Substitutions in a minibinder directed at the PX domain of mouse sorting nexin-18

The target is the PX domain of mouse sorting nexin-18: FQCTIDDPTKQTKFKGMKSYISYKLVPTHTQVPVHRRYKHFDWLYARLAEKFPVISVPHLPEKQATGRFEEDFISKRRKGLIWWMNHMASHPVLAQCDVFQHFLTCPSSTD

The starting design is a 70-residue minibinder: NALERLERRYRALMRRYERVERRAKRKKKNAESAEDEEEIDELEDQLFKSQMELADMRQNIRLLRALQNQ

Here is the predicted structure of the unmutated complex.
């Protein structure tokens, strides 16, 4: 299957005190959108690396604390996340993993 | 039996999830500091992780129930 990642959206929490970027994921096999932020992908990477230590799981786009809301950074990260997700989705072992499927289907509390 | 243990664990985790969800909602309503922001982010991380575990447990319970009906 494949997954689209669109609509990088700045989310504001705590009356404007904290912000983050939310990405809309739509897997082709469910057609149901879920919303994820970068830390959720980081969580998934860690779980897959732990479960499959012999498999060389591709690295996520680089973590950066500065300039997180710049349009160039958001666009670059979105493209890297698309690349990462589609490599995961095409992998014969990783794509069938329960953790990966739950990541694609469980609703976000912020939805 | 294994199904009953898993069902009890699922219900316990579901109760914890609901408790954390209520705490996060209350904290968002009352947030006044950067420390409050960090606590809310930690609670939301817990909710995300619990959602994944609940989904896994639901699937396992469904499978075990199907096996009992053979």
């Amino acid at each position: 299957f494949q997954c689209t990642i669109d609509d990088p959206t700045k989310q504001t929490k705590f009356k404007g005190m904290k912000s983050y970027i939310s990405y809309k994921l739509v897997p082709t096999h469910t057609q149901v959108p879920v919303h994820r932020r970068y830390k959720h992908f980081d969580w998934l990477y860690a779980r897959l690396a732990e479960k499959f230590p012999v498999i060389s799981v591709p690295h996520l786009p680089e973590k950066q604390a500065t300039g997180r809301f710049e349009e160039d950074f958001i666009s670059k990260r979105r493209k890297g996340l698309i690349w990462w997700m589609n490599h995961m989705a095409s992998h014969p072992v990783l794509a069938q993993c329960d953790v990966f499927q739950h990541f694609l289907t469980c609703p976000s509390s912020t939805d | 039996n294994a199904l009953e243990r898993l069902e009890r664990r699922y219900r316990a985790l579901m109760r914890r999830y609901e408790r954390v969800e209520r705490r996060a909602k209350r904290k968002k309503k009352n947030a006044e500091s950067a420390e409050d922001e960090e606590e809310i982010d930690e609670l939301e991380d817990q909710l995300f992780k619990s959602q994944m575990e609940l989904a896994d447990m639901r699937q396992n319970i469904r499978l075990l129930r199907a096996l009992q009906n053979q």

All structures described here are models, and the changes in binding are estimates that no experiment has checked.

The first mutant carries M52L in the binder's second helix. The starting design cannot be placed reliably on the target, so M52 has no assignable contacts. The substitution is predicted to stabilize the complex greatly. The binder now adopts a defined position, with L52 against target W43, V99 and F103. Leucine, branched and less flexible than methionine, probably fits this hydrophobic patch better. The mutant becomes the reference, the best design so far, on which each next mutant is built and against which it is judged.

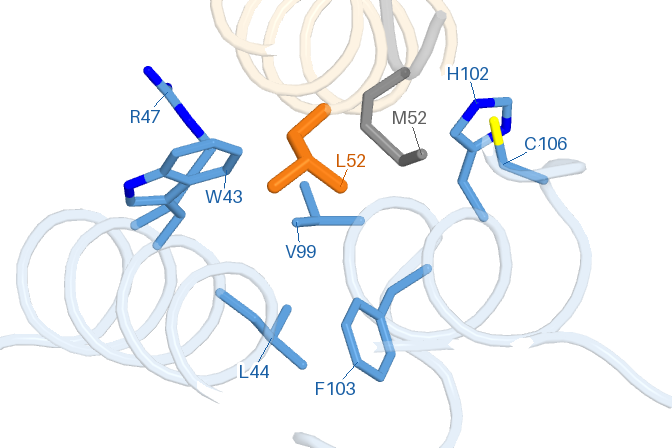
M52L, with the old side chain in gray, the new one in orange, and target residues including W43, V99 and F103 in blue. Throughout, dashed lines are the polar contacts of just the one model drawn; a bond that most other predictions lack is treated as absent in the text.

In E18R+E53D, binder E18 in the first helix has no persistent target contact, while E53 in the second rests against target R47. Computed binding goes up, and both substitutions enter the reference. R18 also lacks a steady partner, but D53 forms a salt bridge with R47, which now also meets binder K49 and L52. The shorter acid may hold the arginine in a useful position, although a contribution from E18R cannot be excluded.

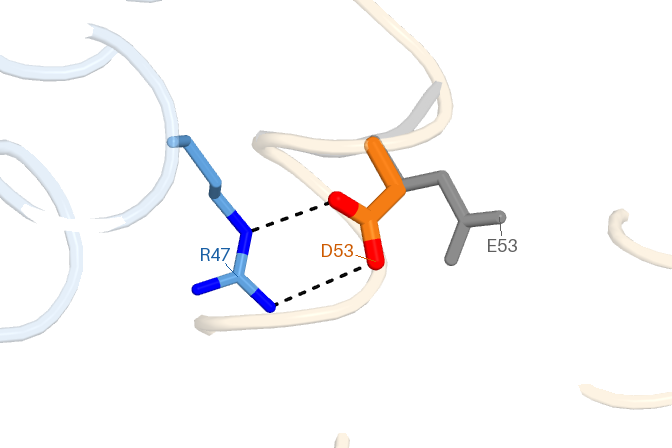
E53D beside target R47.

L52M+D53L replaces the leucine that touches target W43, R47, V99 and F103 and the aspartate paired with R47. The modelled interaction gets much weaker, and the reference stands. No reliable binding mode remains. This echoes the starting design, which also has M52, but removing the acid may contribute too.

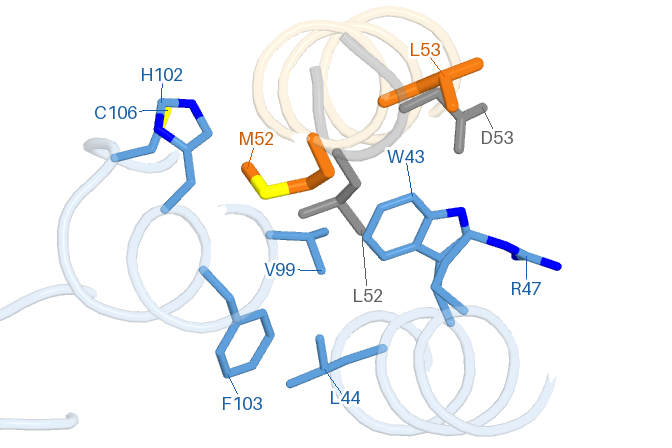
L52M+D53L among target residues including W43, R47, V99 and F103.

E44H+Q59L alters binder E44, which lies against target S109, and Q59, which contacts target D98 and hydrogen-bonds to its backbone. The pair is predicted to be strongly deleterious and is not kept. H44 only grazes S109, L59 touches D98 without the hydrogen bond, and binder K49 leaves target R47. A leucine side chain cannot stand in for an amide as a hydrogen-bonding partner, which plausibly explains part of the loss.

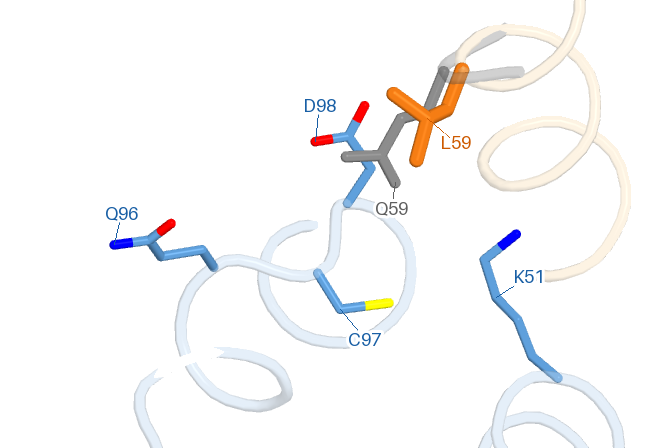
Q59L with target K51, Q96, C97 and D98.

A34W+Q59M changes the same glutamine together with binder A34, which just brushes target F14 and M17. Computed binding falls sharply, leaving the reference unchanged. W34 lies against target F14, M17 and K18, M59 contacts target K51 and D98, and binder E44 gains a salt bridge to target K13. However, the backbone hydrogen bonds from binder position 59 to D98 and from binder E37 to F14 disappear, as does the contact of binder K49 with target R47. Both mutants lacking Q59 fare poorly, suggesting that added packing does not replace its hydrogen bond, though neither isolates it.

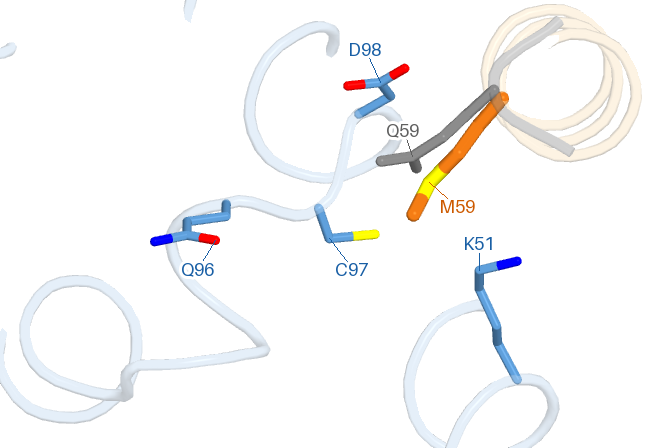
Q59M near target K51, Q96, C97 and D98.

D56F+N60D concerns two partners of target K51: binder D56 forms a salt bridge with it and also touches target V99, while N60 hydrogen-bonds to it. This combination is predicted to be beneficial and becomes the reference. F56 sits against target L48, K51 and V99, and D60 takes over the salt bridge. Binder A55 and Q59 gain contacts with target V99 and C97, respectively, while L52 loses target F103. The substitutions may be complementary, with the ring covering nonpolar surface and the relocated acid satisfying the lysine's charge.

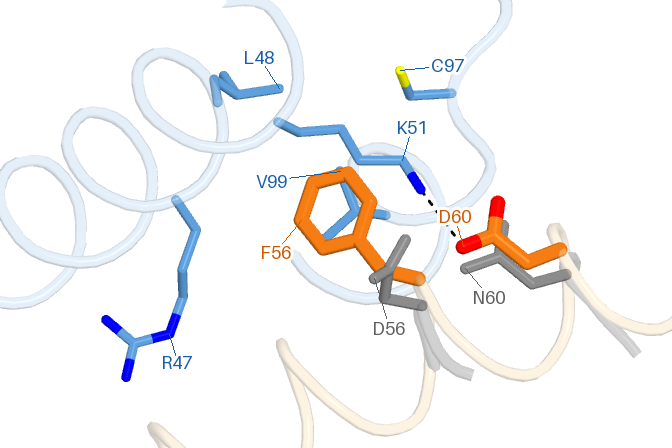
D56F+N60D with target residues including L48, K51 and V99.

In Q51R+F56D, binder Q51 starts against target H102, and F56 against target L48, K51 and V99. The mutant is predicted to destabilize the complex severely and is set aside. R51 contacts target C106, and D56 forms salt bridges with target R47 and K51 but does not reach L48. Despite some gains elsewhere, binder K49 and L52 lose R47, and L52 also loses target W43. Extra charge pairs seem a poor exchange for this packing, although Q51R may share responsibility.

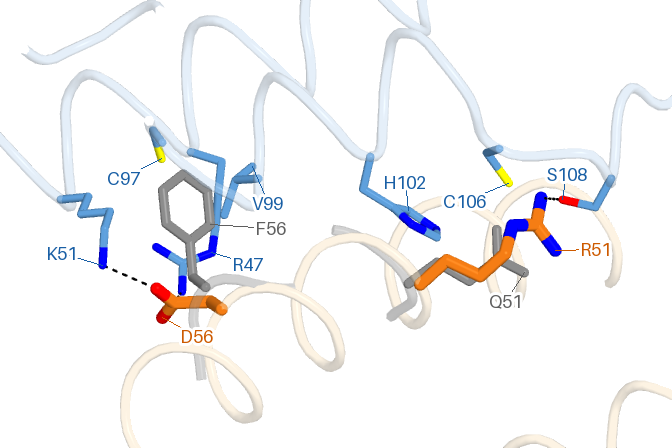
Q51R+F56D with target residues including R47, K51, H102 and C106.

S33K+R62K involves binder S33, a loop residue in marginal contact with target K15, and R62, which forms a salt bridge with target D98. The modelled interaction becomes far weaker, so neither substitution is retained. K33 has no lasting contact, and K62 keeps the bridge. Target R47 trades binder K49 and L52 for F56, and binder A34 loses target F14. Lysine may imperfectly mimic arginine's broad guanidinium group, but the contacts do not clearly explain so large an effect.

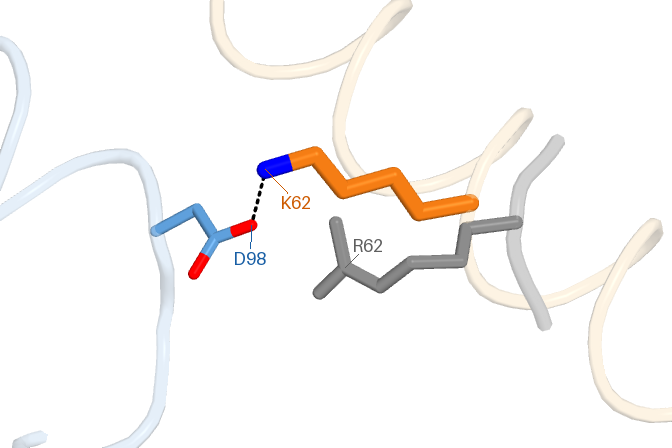
R62K beside target D98.

E32R+D53E changes binder E32, a loop residue that skims target K15, and D53, the salt-bridge partner of target R47. Computed binding goes down steeply, and the reference is retained. R32 finds no steady partner. E53 still pairs with R47, but that arginine again exchanges binder K49 and L52 for F56, and binder Q59 loses a hydrogen bond to the backbone of target Q96. Together with the earlier E53D mutant, this suggests that the acid's length matters, although both comparisons include a second substitution.

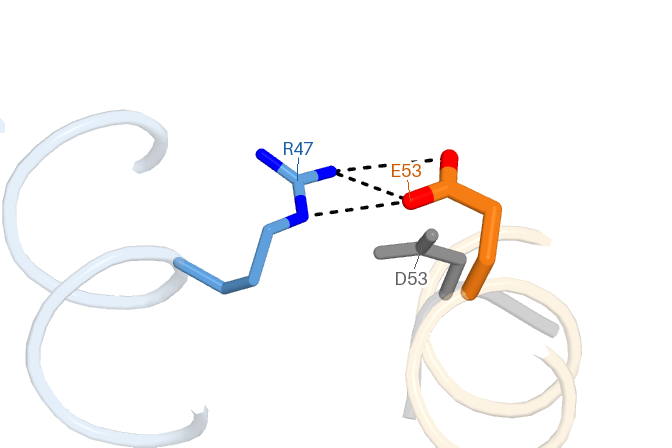
D53E next to target R47.

D45M+L52F replaces binder D45, which pairs with target K39 and touches W43, and binder L52, which contacts target W43, R47 and V99. The predicted effect is highly deleterious, and the mutant is dropped. M45 lies against target K39, H40 and W43, while F52 reaches target W43, V99, H102, F103 and C106. The binder shifts, gaining salt bridges to target K13 and R37, but its A34, E37 and E38 lose interactions with target F14. The bulkier ring, the missing charge at position 45, or both may displace the helix.

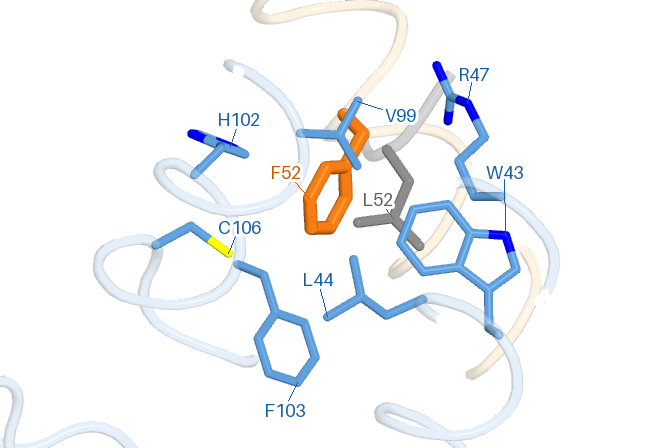
L52F amid target residues including W43, V99, H102, F103 and C106.

In A34L+E44R, the original binder residues touch target F14 and S109, respectively. The mutant is predicted to be roughly neutral and does not replace the reference. L34 contacts target F14 and K15, and R44 hydrogen-bonds to the S109 backbone, while binder E37 loses its bond to the F14 backbone. These gains and losses may simply cancel.

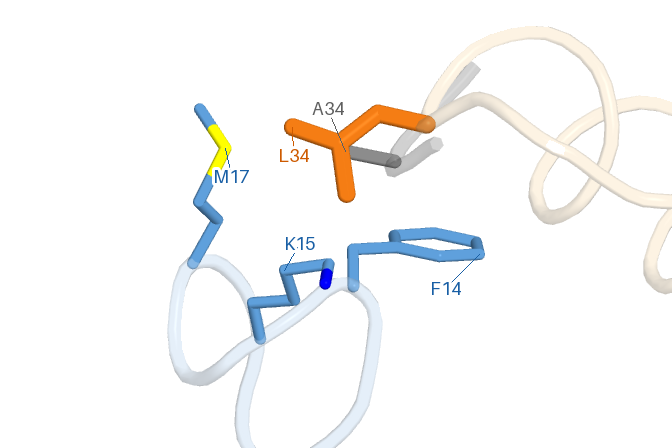
A34L with target F14, K15 and M17.

D41Y+D60M exchanges two binder acids: D41, which touches target F14 and forms salt bridges with target K13 and K39, and D60, which pairs with target K51. A large destabilization of the complex is predicted, and the reference stays. The models no longer settle on a placement for the binder. Leaving these lysines without their acidic partners is a likely cause, though the two positions cannot be separated.

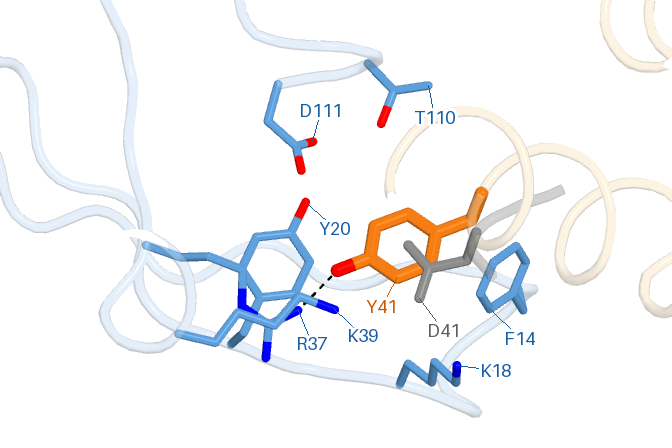
D41Y with target residues including F14, R37 and K39.

F48E+Q51P alters binder F48, which nestles among target R36, H40, W43 and F103, and binder Q51, which adjoins target H102. The modelled interaction weakens drastically, and the pair is discarded. The binder's position is too uncertain for contacts to be assigned. Glutamate would bring charge into a largely aromatic site, and proline could distort the contacting helix; either might suffice.

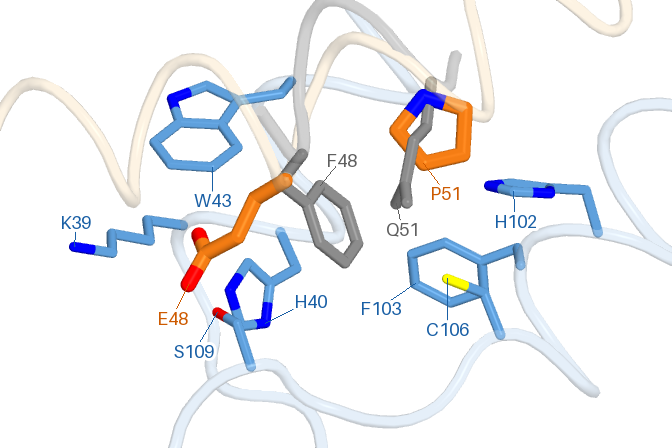
F48E+Q51P superimposed on the reference's pose, with target residues including H40, W43, H102 and F103.

The single substitution D41P removes the binder aspartate that engages target K13, F14 and K39. Computed binding drops far below that of the reference, which is kept. No dependable arrangement of the complex emerges. The effect belongs to position 41 alone, but it could reflect lost salt bridges, proline's disruption of helical hydrogen bonding, or both.

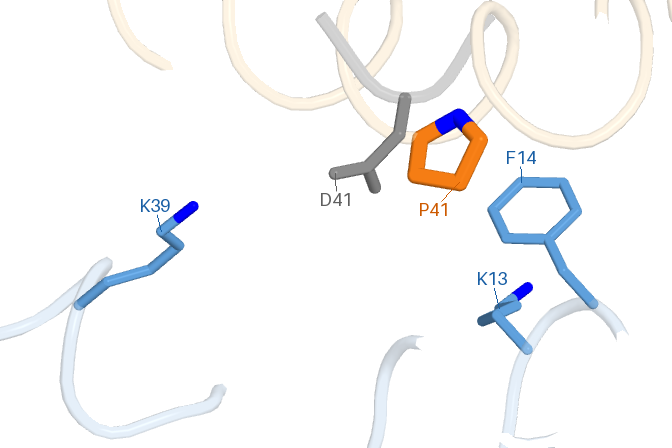
D41P near target K13, F14 and K39.

E44R+K49E reverses the charges of binder E44, next to target S109, and K49, which lies along target W43 and R47. This is predicted to be very deleterious and is not carried forward. R44 hydrogen-bonds to the S109 backbone, and E49 gains a hydrogen bond to W43 and a salt bridge to R47. Binder F56 also meets R47, while E37 and Q59 lose their bonds to the backbones of target F14 and Q96. Because E44R is tolerated alongside A34L, K49E is the likelier cause, perhaps forming its local bonds at the expense of the overall fit.

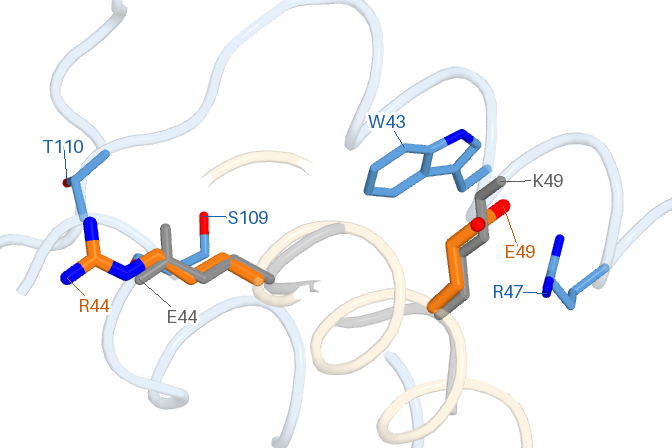
E44R+K49E with target W43, R47, S109 and T110.

D41K+Q51M changes the binder aspartate between target K13 and K39 and the glutamine against target H102. The modelled interaction is much weaker, so the reference holds. The binder again has no well-defined placement. Repulsion between K41 and the target lysines is plausible, and every mutant lacking D41 behaves similarly, although the role of Q51M is unresolved.

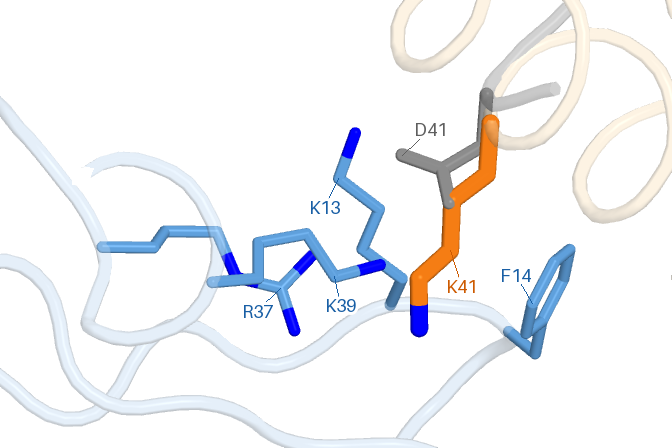
D41K with target K13, F14, R37 and K39.

The best design overall is E18R+M52L+E53D+D56F+N60D, which has a confidently modelled interface and is predicted to bind far more strongly than the starting design: NALERLERRYRALMRRYRRVERRAKRKKKNAESAEDEEEIDELEDQLFKSQLDLAFMRQDIRLLRALQNQ

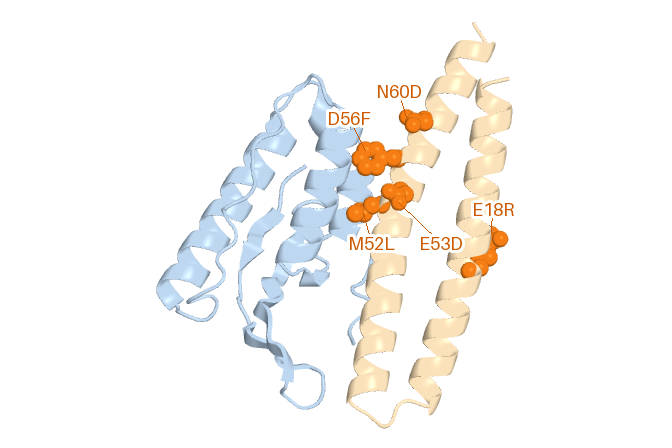
The whole final complex, with the target in pale blue, the binder in pale orange, and side chains that differ from the start as orange spheres.

For this target, the predictions favor a binder helix with a hydrophobic center and well-placed acids around it. Binder F48, L52, A55 and F56 cover the surface formed by target W43, L48, V99, H102 and F103. Leucine at 52 is the only gain traced to a single substitution, and the preference for aromatic rings at 48 and 56 is inferred from double mutants. Aspartates at binder positions 41, 45, 53 and 60 meet the positive charges of target K13, K39, R47 and K51, with binder K49 lying along target W43 and R47. At one end of the helix, binder A34, E37 and E38 gather around target F14. At the other, the models favor glutamine at 59 for hydrogen bonds to the backbone of target Q96 and D98 and, less certainly, arginine at 62 to pair with D98.

The predictions argue against proline in the contacting helix, loss of the acid at 41, methionine at 52, acids at 48, 49 or 56, and nonpolar replacements at 59, with most of this evidence coming from paired substitutions. Larger side chains and additional salt bridges bring no predicted benefit when they come at the cost of the central packing or the hydrogen bonds to the target's backbone.